Engineer: The target is a recombinase-like domain-containing protein from Zooshikella, possibly just one domain of it.

Target sequence: MKDLKVEVKKRSAKSDQHAAEVDEQRRHAIQRLLKKHHNIKQVCQKLNEQAVTSPDGQPWHYEMLVAECQRLKIALH

Starting minibinder: SPEKKAAYERARDAHEDTVSEAYQLIDRLEESPQSAAQKAQIKQSLQQVLQQMAQIERDFIAVGEENPLVRIGIQLARGISKKVERAIAQL

Backbone model:
């Protein structure tokens, strides 16, 4: 069996990488849609149609998308 | 305060509707040639969009700029107004 320190480190690094991959996928989808679509409700509709995972598993809506853009440092124009 | 929340939601919804109207007009200009009369009508409609967006900005300010959602609404209203002004200038 691997020593405890190695297993803890691998699990923590893998969990951090998964979270970063989810963030990057979400950032990419949001940024792409913001370039093409014109209001936040419309972007939410497209995110839901594309089944992009939301932070709490609920359908995307205006205030959730605004908060996520703030968290992901996506500029809203 | 329930009154401020309702005022915010009205401004948010008016802003989203007005943005959609603005881009519908701008898309018409980009998708097909317009006659001089059609351009004049689109210009008038875009000028009305600017007036609506100025009122929406005032409505957001009245809700209270301490609310970060209000500050974002103001930023977005100013941004779309600049895009509409550019479109008008090219007519």
């Amino acid at each position: 069996m691997k020593d405890l320190k190695v297993e803890v480190k691998k699990r923590s690094a893998k969990s951090d990488q998964h979270a970063a991959e989810v963030d990057e996928q979400r950032r990419h989808a949001i940024q792409r849609l913001l370039k093409k679509h014109h209001n936040i409700k419309q972007v939410c509709q497209k995110l839901n149609e594309q089944a992009v995972t939301s932070p709490d598993g609920q359908p995307w809506h205006y205030e959730m998308l605004v908060a996520e853009c703030q968290r992901l440092k996506i500029a809203l124009h | 305060s329930p009154e401020k929340k309702a005022a915010y939601e009205r401004a948010r919804d008016a802003h989203e509707d007005t943005v959609s109207e603005a881009y519908q007009l701008i898309d018409r200009l980009e998708e097909s040639p317009q006659s001089a009369a059609q351009k004049a009508q689109i210009k008038q409609s875009l000028q009305q969009v600017l007036q609506q967006m100025a009122q929406i900005e005032r409505d957001f300010i009245a809700v209270g700029e301490e609310n970060p959602l209000v500050r974002i609404g103001i930023q977005l209203a100013r941004g779309i107004s600049k895009k509409v002004e550019r479109a008008i200038a090219q007519l």

Analyst: All structures and outcomes here are computed predictions, not measurements.

Engineer: The first step is L69Y. Binder L69, on helix 3, packs against target E63 and V66. Does the mutation weaken or strengthen the association?

Analyst: It's predicted to strengthen it, so Y69 is carried forward. Tyrosine touches the same residues, and its broader ring may cover them better.

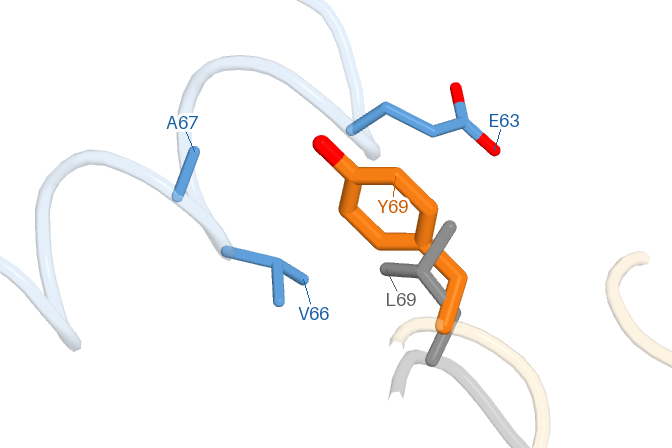
L69Y beside target E63, V66 and A67, with the old side chain gray, the new one orange and target residues blue. Each close-up shows one of several predicted models, with close polar atoms joined by dashes; the text follows the consensus of the predictions, so the two can differ.

Engineer: Binder D13, on helix 1, forms a salt bridge with target K41. With D13H, does it hold on as well?

Analyst: No, far less well in the model, with no reliable pose. A mostly neutral histidine probably can't replace the charge pairing.

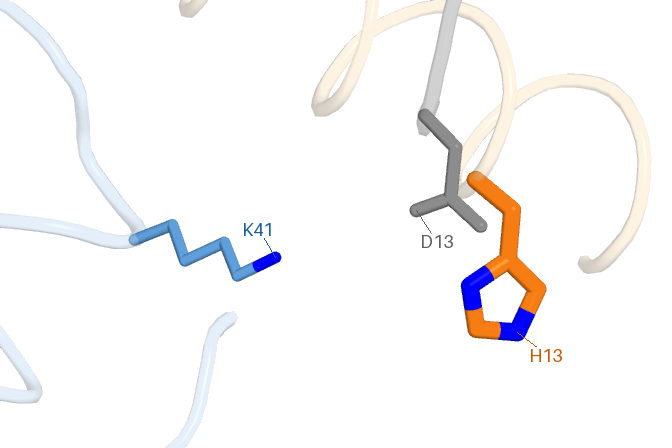
D13H with target K41.

Engineer: Next is Y8L/S20A/Y69F/K83Y. Binder Y8 hydrogen-bonds to target E63, Y69 rests on target E63 and V66, and S20 and K83 graze target N39 and H77, respectively. Would this beat the running best?

Analyst: Probably not; it's predicted to fall far short, without a dependable placement. Losing Y8's hydroxyl could matter, but no mutation is isolated.

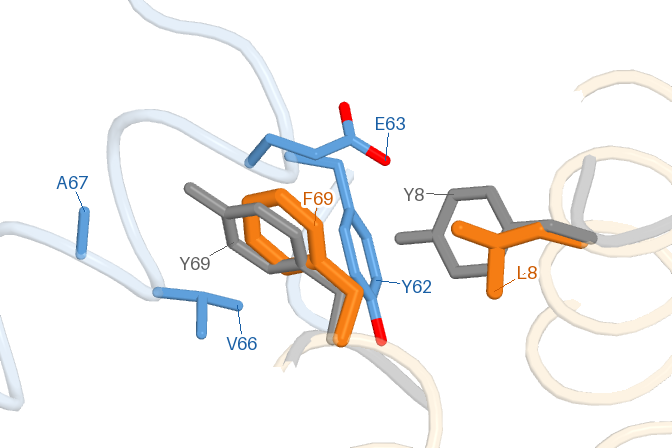
Y69F and Y8L overlaid on the earlier pose, with target Y62, E63, V66 and A67.

Engineer: Any benefit from R12V/E16N/Y23W/K83L? Binder R12 lies against target Y62 and pairs with E63, while binder E16 hydrogen-bonds to the target's N39, I40 and K41. Binder Y23 touches target H38, and binder K83 brushes target H77.

Analyst: None. It's a large predicted liability, and the pose is uncertain. Removing the charges at 12 and 16 may contribute, though the blame can't be divided.

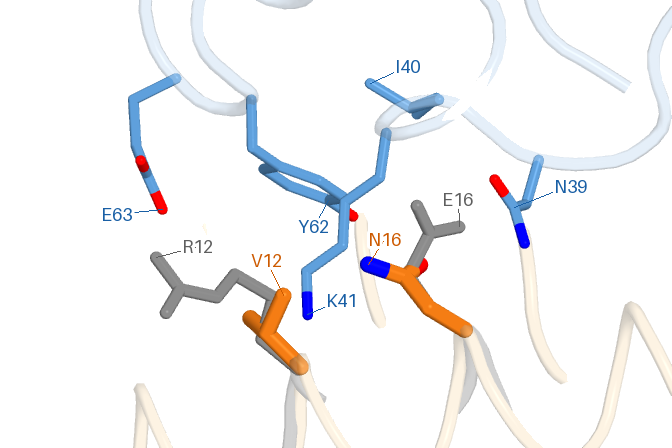
E16N and R12V overlaid on the earlier pose, with target N39, I40, K41, Y62 and E63.

Engineer: Binder I72, on helix 3, sits against target V66. Give me a call on I72H: keep, cut, or indifferent?

Analyst: Cut; predicted binding worsens. Histidine touches target V66 and L76, but a polar ring probably suits that greasy patch poorly. Binder R12 also ends up near the like-charged target K41.

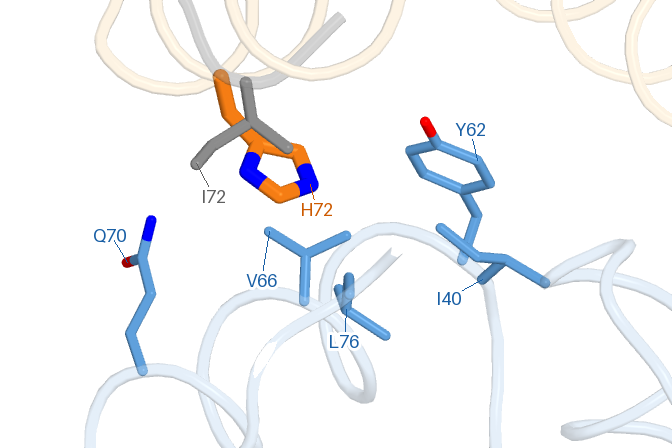
I72H with target I40, Y62, V66, Q70 and L76.

Engineer: Would E16D/D17N/F60Y/S81T be preferred over the running best? Binder E16 contacts target N39, I40, K41 and Y62; the other three have no consistent contact.

Analyst: Yes, it's predicted to bind better, and all four are carried forward. D16 hydrogen-bonds to target N39 and the backbone of I40 and K41. Binder N17 grazes target N39, Y60 grazes target Y62, and T81 has no stable partner. Binder V19 gains target H77, though R12 is near target K41. The shorter acid may fit better, but no mutation can claim the credit alone.

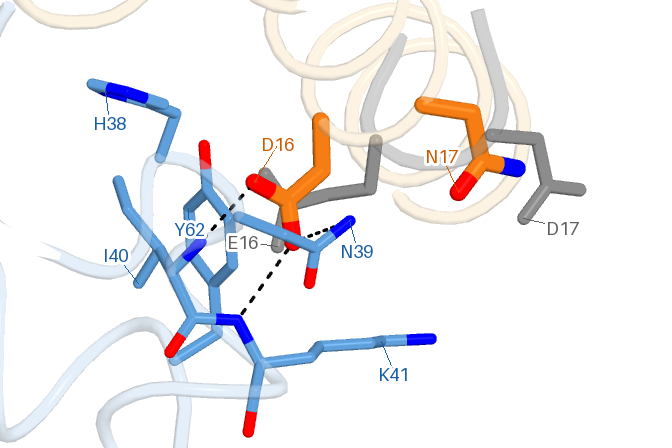
E16D and D17N with target H38, N39, I40, K41 and Y62.

Engineer: Binder Y23 leans on target H38 and H77. Does Y23E weaken or strengthen the association?

Analyst: It weakens it in the model. Glutamate keeps only H38, and binder Y69 loses target V66. Binder S20 gains packing with target N39 and binder D27 a hydrogen bond to target H38, but these apparently can't replace a ring spanning both histidines.

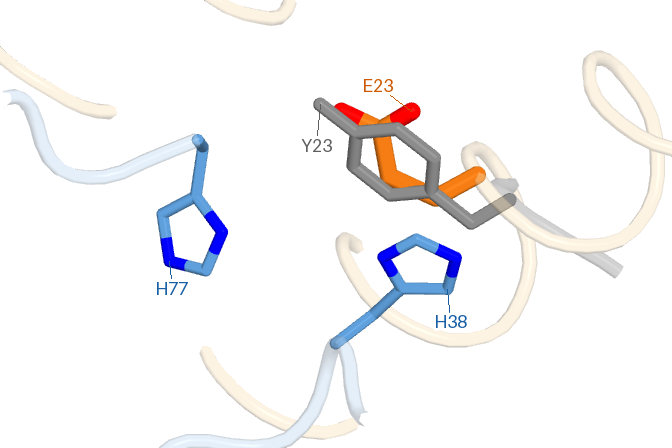
Y23E with target H38 and H77.

Engineer: Binder D16 nestles against target N39, I40 and Y62 and bonds to the backbone of I40 and K41. Does D16G hold on as well?

Analyst: No, its predicted hold is far weaker. Glycine keeps just a backbone hydrogen bond to target N39, the pose moves, and binder V19 loses target H77. The acid probably anchors the binder by accepting hydrogen bonds from the target's backbone.

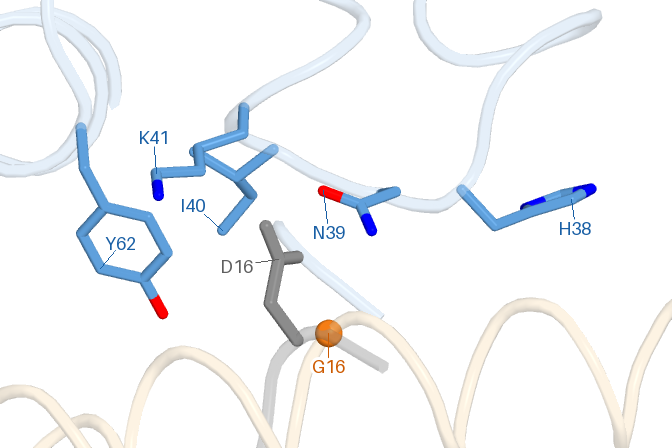
D16G with target H38, N39, I40, K41 and Y62.

Engineer: Binder R12 touches target Y62 and salt-bridges to E63, but lies near the positive K41. If R12W were built, would it beat the running best?

Analyst: Probably not; it's expected to fall far short, with no trustworthy pose. Tryptophan can't form the salt bridge, and its bulk may fit badly.

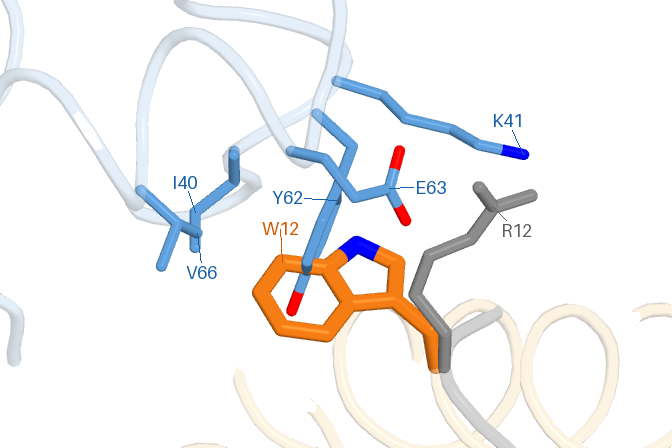
R12W overlaid on the earlier pose, with target I40, K41, Y62, E63 and V66.

Engineer: Binder L76, on helix 3, meets the target's own L76. Any benefit from L76I?

Analyst: None; it's a predicted liability. The contact survives, so the contacts don't explain it. Isoleucine's branching near the backbone may suit the helix less well.

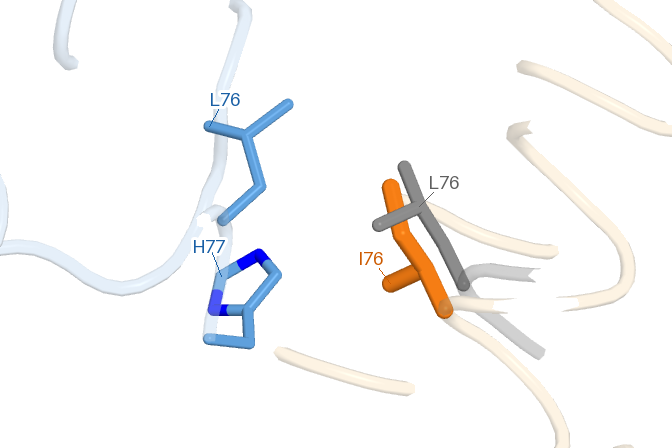
L76I with target L76 and H77.

Engineer: Binder N17 only skims target N39. Keep, cut, or indifferent on N17R?

Analyst: Cut; computed binding worsens. Arginine skims N39 too, leaving the cause unclear.

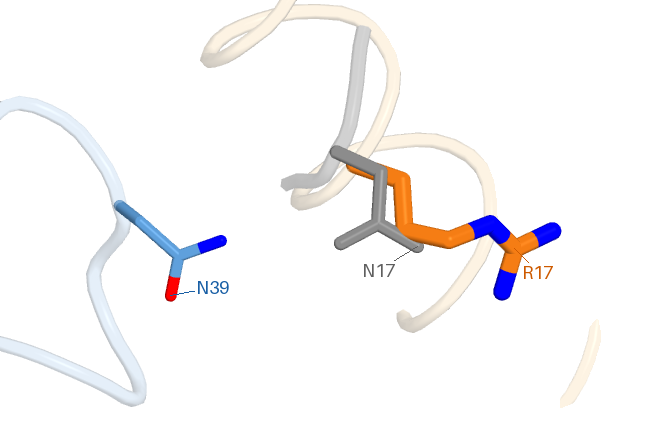
N17R with target N39.

Engineer: Would R12K be preferred? It alters the binder arginine that contacts target Y62 and E63.

Analyst: No, the running best is predicted to bind far better, and the variant has no convincing placement. Positive charge alone seems insufficient; arginine's reach and flat, hydrogen-bonding tip probably matter.

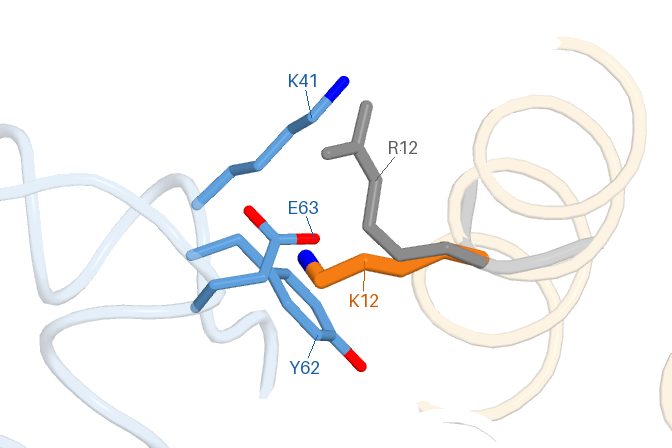
R12K overlaid on the earlier pose, with target K41, Y62 and E63.

Engineer: Now N17H/S20V/I72L/L76F. Binder N17 and S20 lightly touch target N39, with S20 also brushing target H38. Binder I72 contacts target V66 and Q70, and binder L76 meets target L76. Weaker or stronger?

Analyst: Much weaker by prediction, with the pose unresolved. Reshaping both hydrophobic residues may spoil the fit, but the mutations can't be separated.

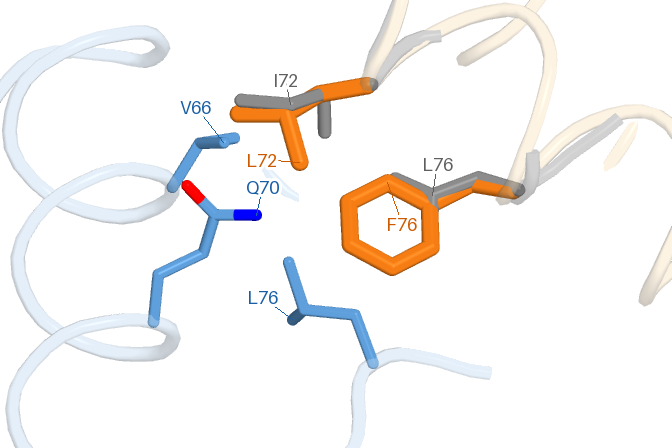
I72L and L76F overlaid on the earlier pose, with target V66, Q70 and L76.

Engineer: Binder S20 makes only glancing contact with target H38 and N39. Does S20K hold on as well?

Analyst: Yes, about as well in the model, so the running best keeps serine. Lysine rests on target N39, binder D16 gains packing with target K41, and binder V19 with target H38. Extra contact at this edge apparently adds little.

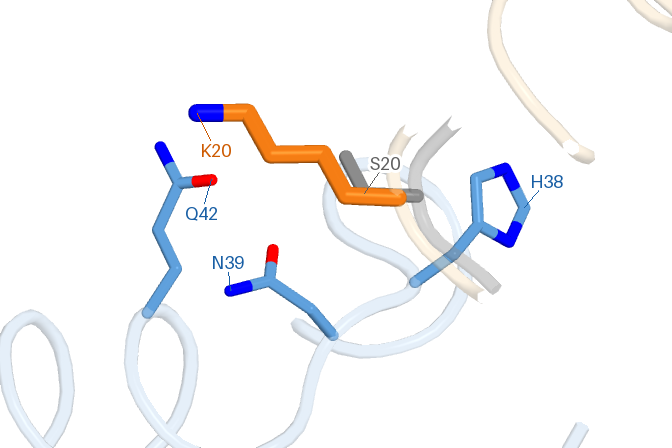
S20K with target H38, N39 and Q42.

Engineer: Would D13E beat the running best? Binder D13 is the salt-bridge partner of target K41.

Analyst: Probably not; predicted binding falls far short. Glutamate hardly reaches K41, while binder R12 moves clear of that lysine and packs against target E63. The charge is unchanged, so the longer side chain probably fits poorly.

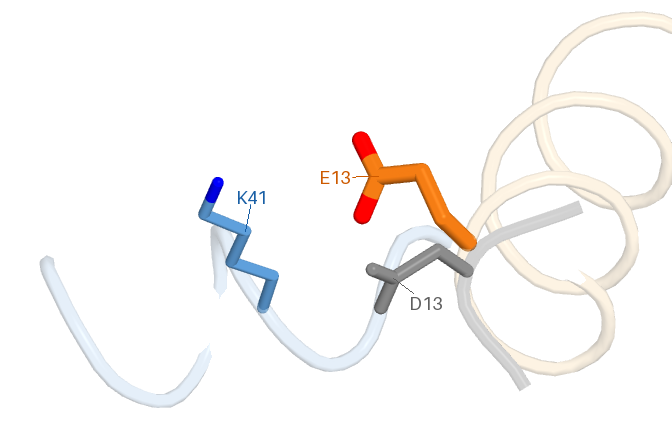
D13E with target K41.

Engineer: Binder H15, on helix 1, just brushes target Y62. Any benefit from H15F?

Analyst: Yes, a predicted benefit, and F15 joins the running best. It packs against target H77, plausibly giving that ring a better nonpolar surface to rest on.

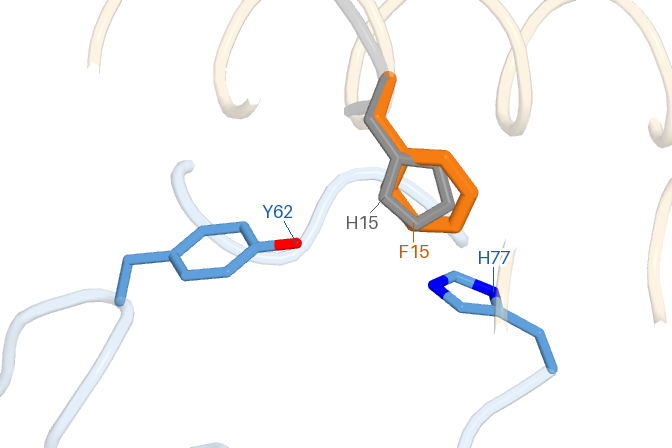
H15F with target Y62 and H77.

Engineer: Give me a call on D13E/F15L/L76M/K83R. Binder D13 pairs with target K41, F15 touches target H77, L76 meets target L76, and K83 hydrogen-bonds to target H77's backbone.

Analyst: Cut; predicted binding worsens sharply. E13 keeps the salt bridge here, and M76 touches target I40 and L76. But L15 and R83 lose target H77, with L15 merely grazing target Y62. Binder N17 loses a hydrogen bond to target N39, while V19 gains target H38. D13E is harmful alone, so it's a suspect, although the lost contacts may contribute.

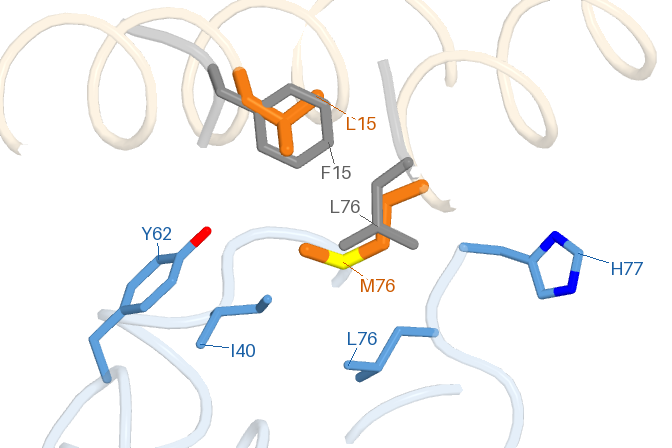
L76M and F15L with target I40, Y62, L76 and H77.

Engineer: Which design is best overall?

Analyst: The one carrying H15F/E16D/D17N/F60Y/L69Y/S81T. It's predicted to bind far better than the start, with a confidently modelled interface.

Final sequence: SPEKKAAYERARDAFDNTVSEAYQLIDRLEESPQSAAQKAQIKQSLQQVLQQMAQIERDYIAVGEENPYVRIGIQLARGITKKVERAIAQL

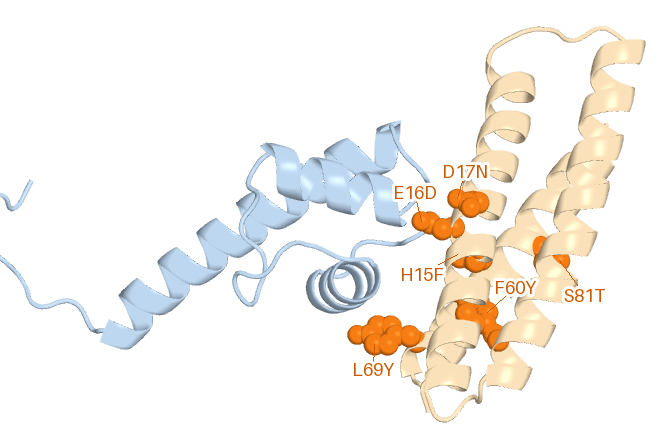
The final complex, with the target pale blue, the binder pale orange and side chains differing from the start as orange spheres.

Engineer: What does this target want from a binder?

Analyst: The predictions favor precisely sized charged residues on binder helix 1: arginine at 12 for target Y62 and E63, aspartate at 13 for target K41, and an acid at 16 for the backbone of target I40 and K41, aspartate in the best design. Binder Y8 and N17 add hydrogen bonds to target E63 and N39, respectively.

They also favor aromatic rings at binder 15 and 23 against target H77, supported by binder V19, I80 and K83. On helix 3, they prefer tyrosine at 69 over target E63 and V66, isoleucine at 72 against target V66, and leucine at 76 against target L76.

Binder position 20 tolerates lysine without gain. The predictions argue against stripping the side chain at 16, histidine at 72, glutamate at 23, arginine at 17, and even the conservative swaps R12K, D13E and L76I.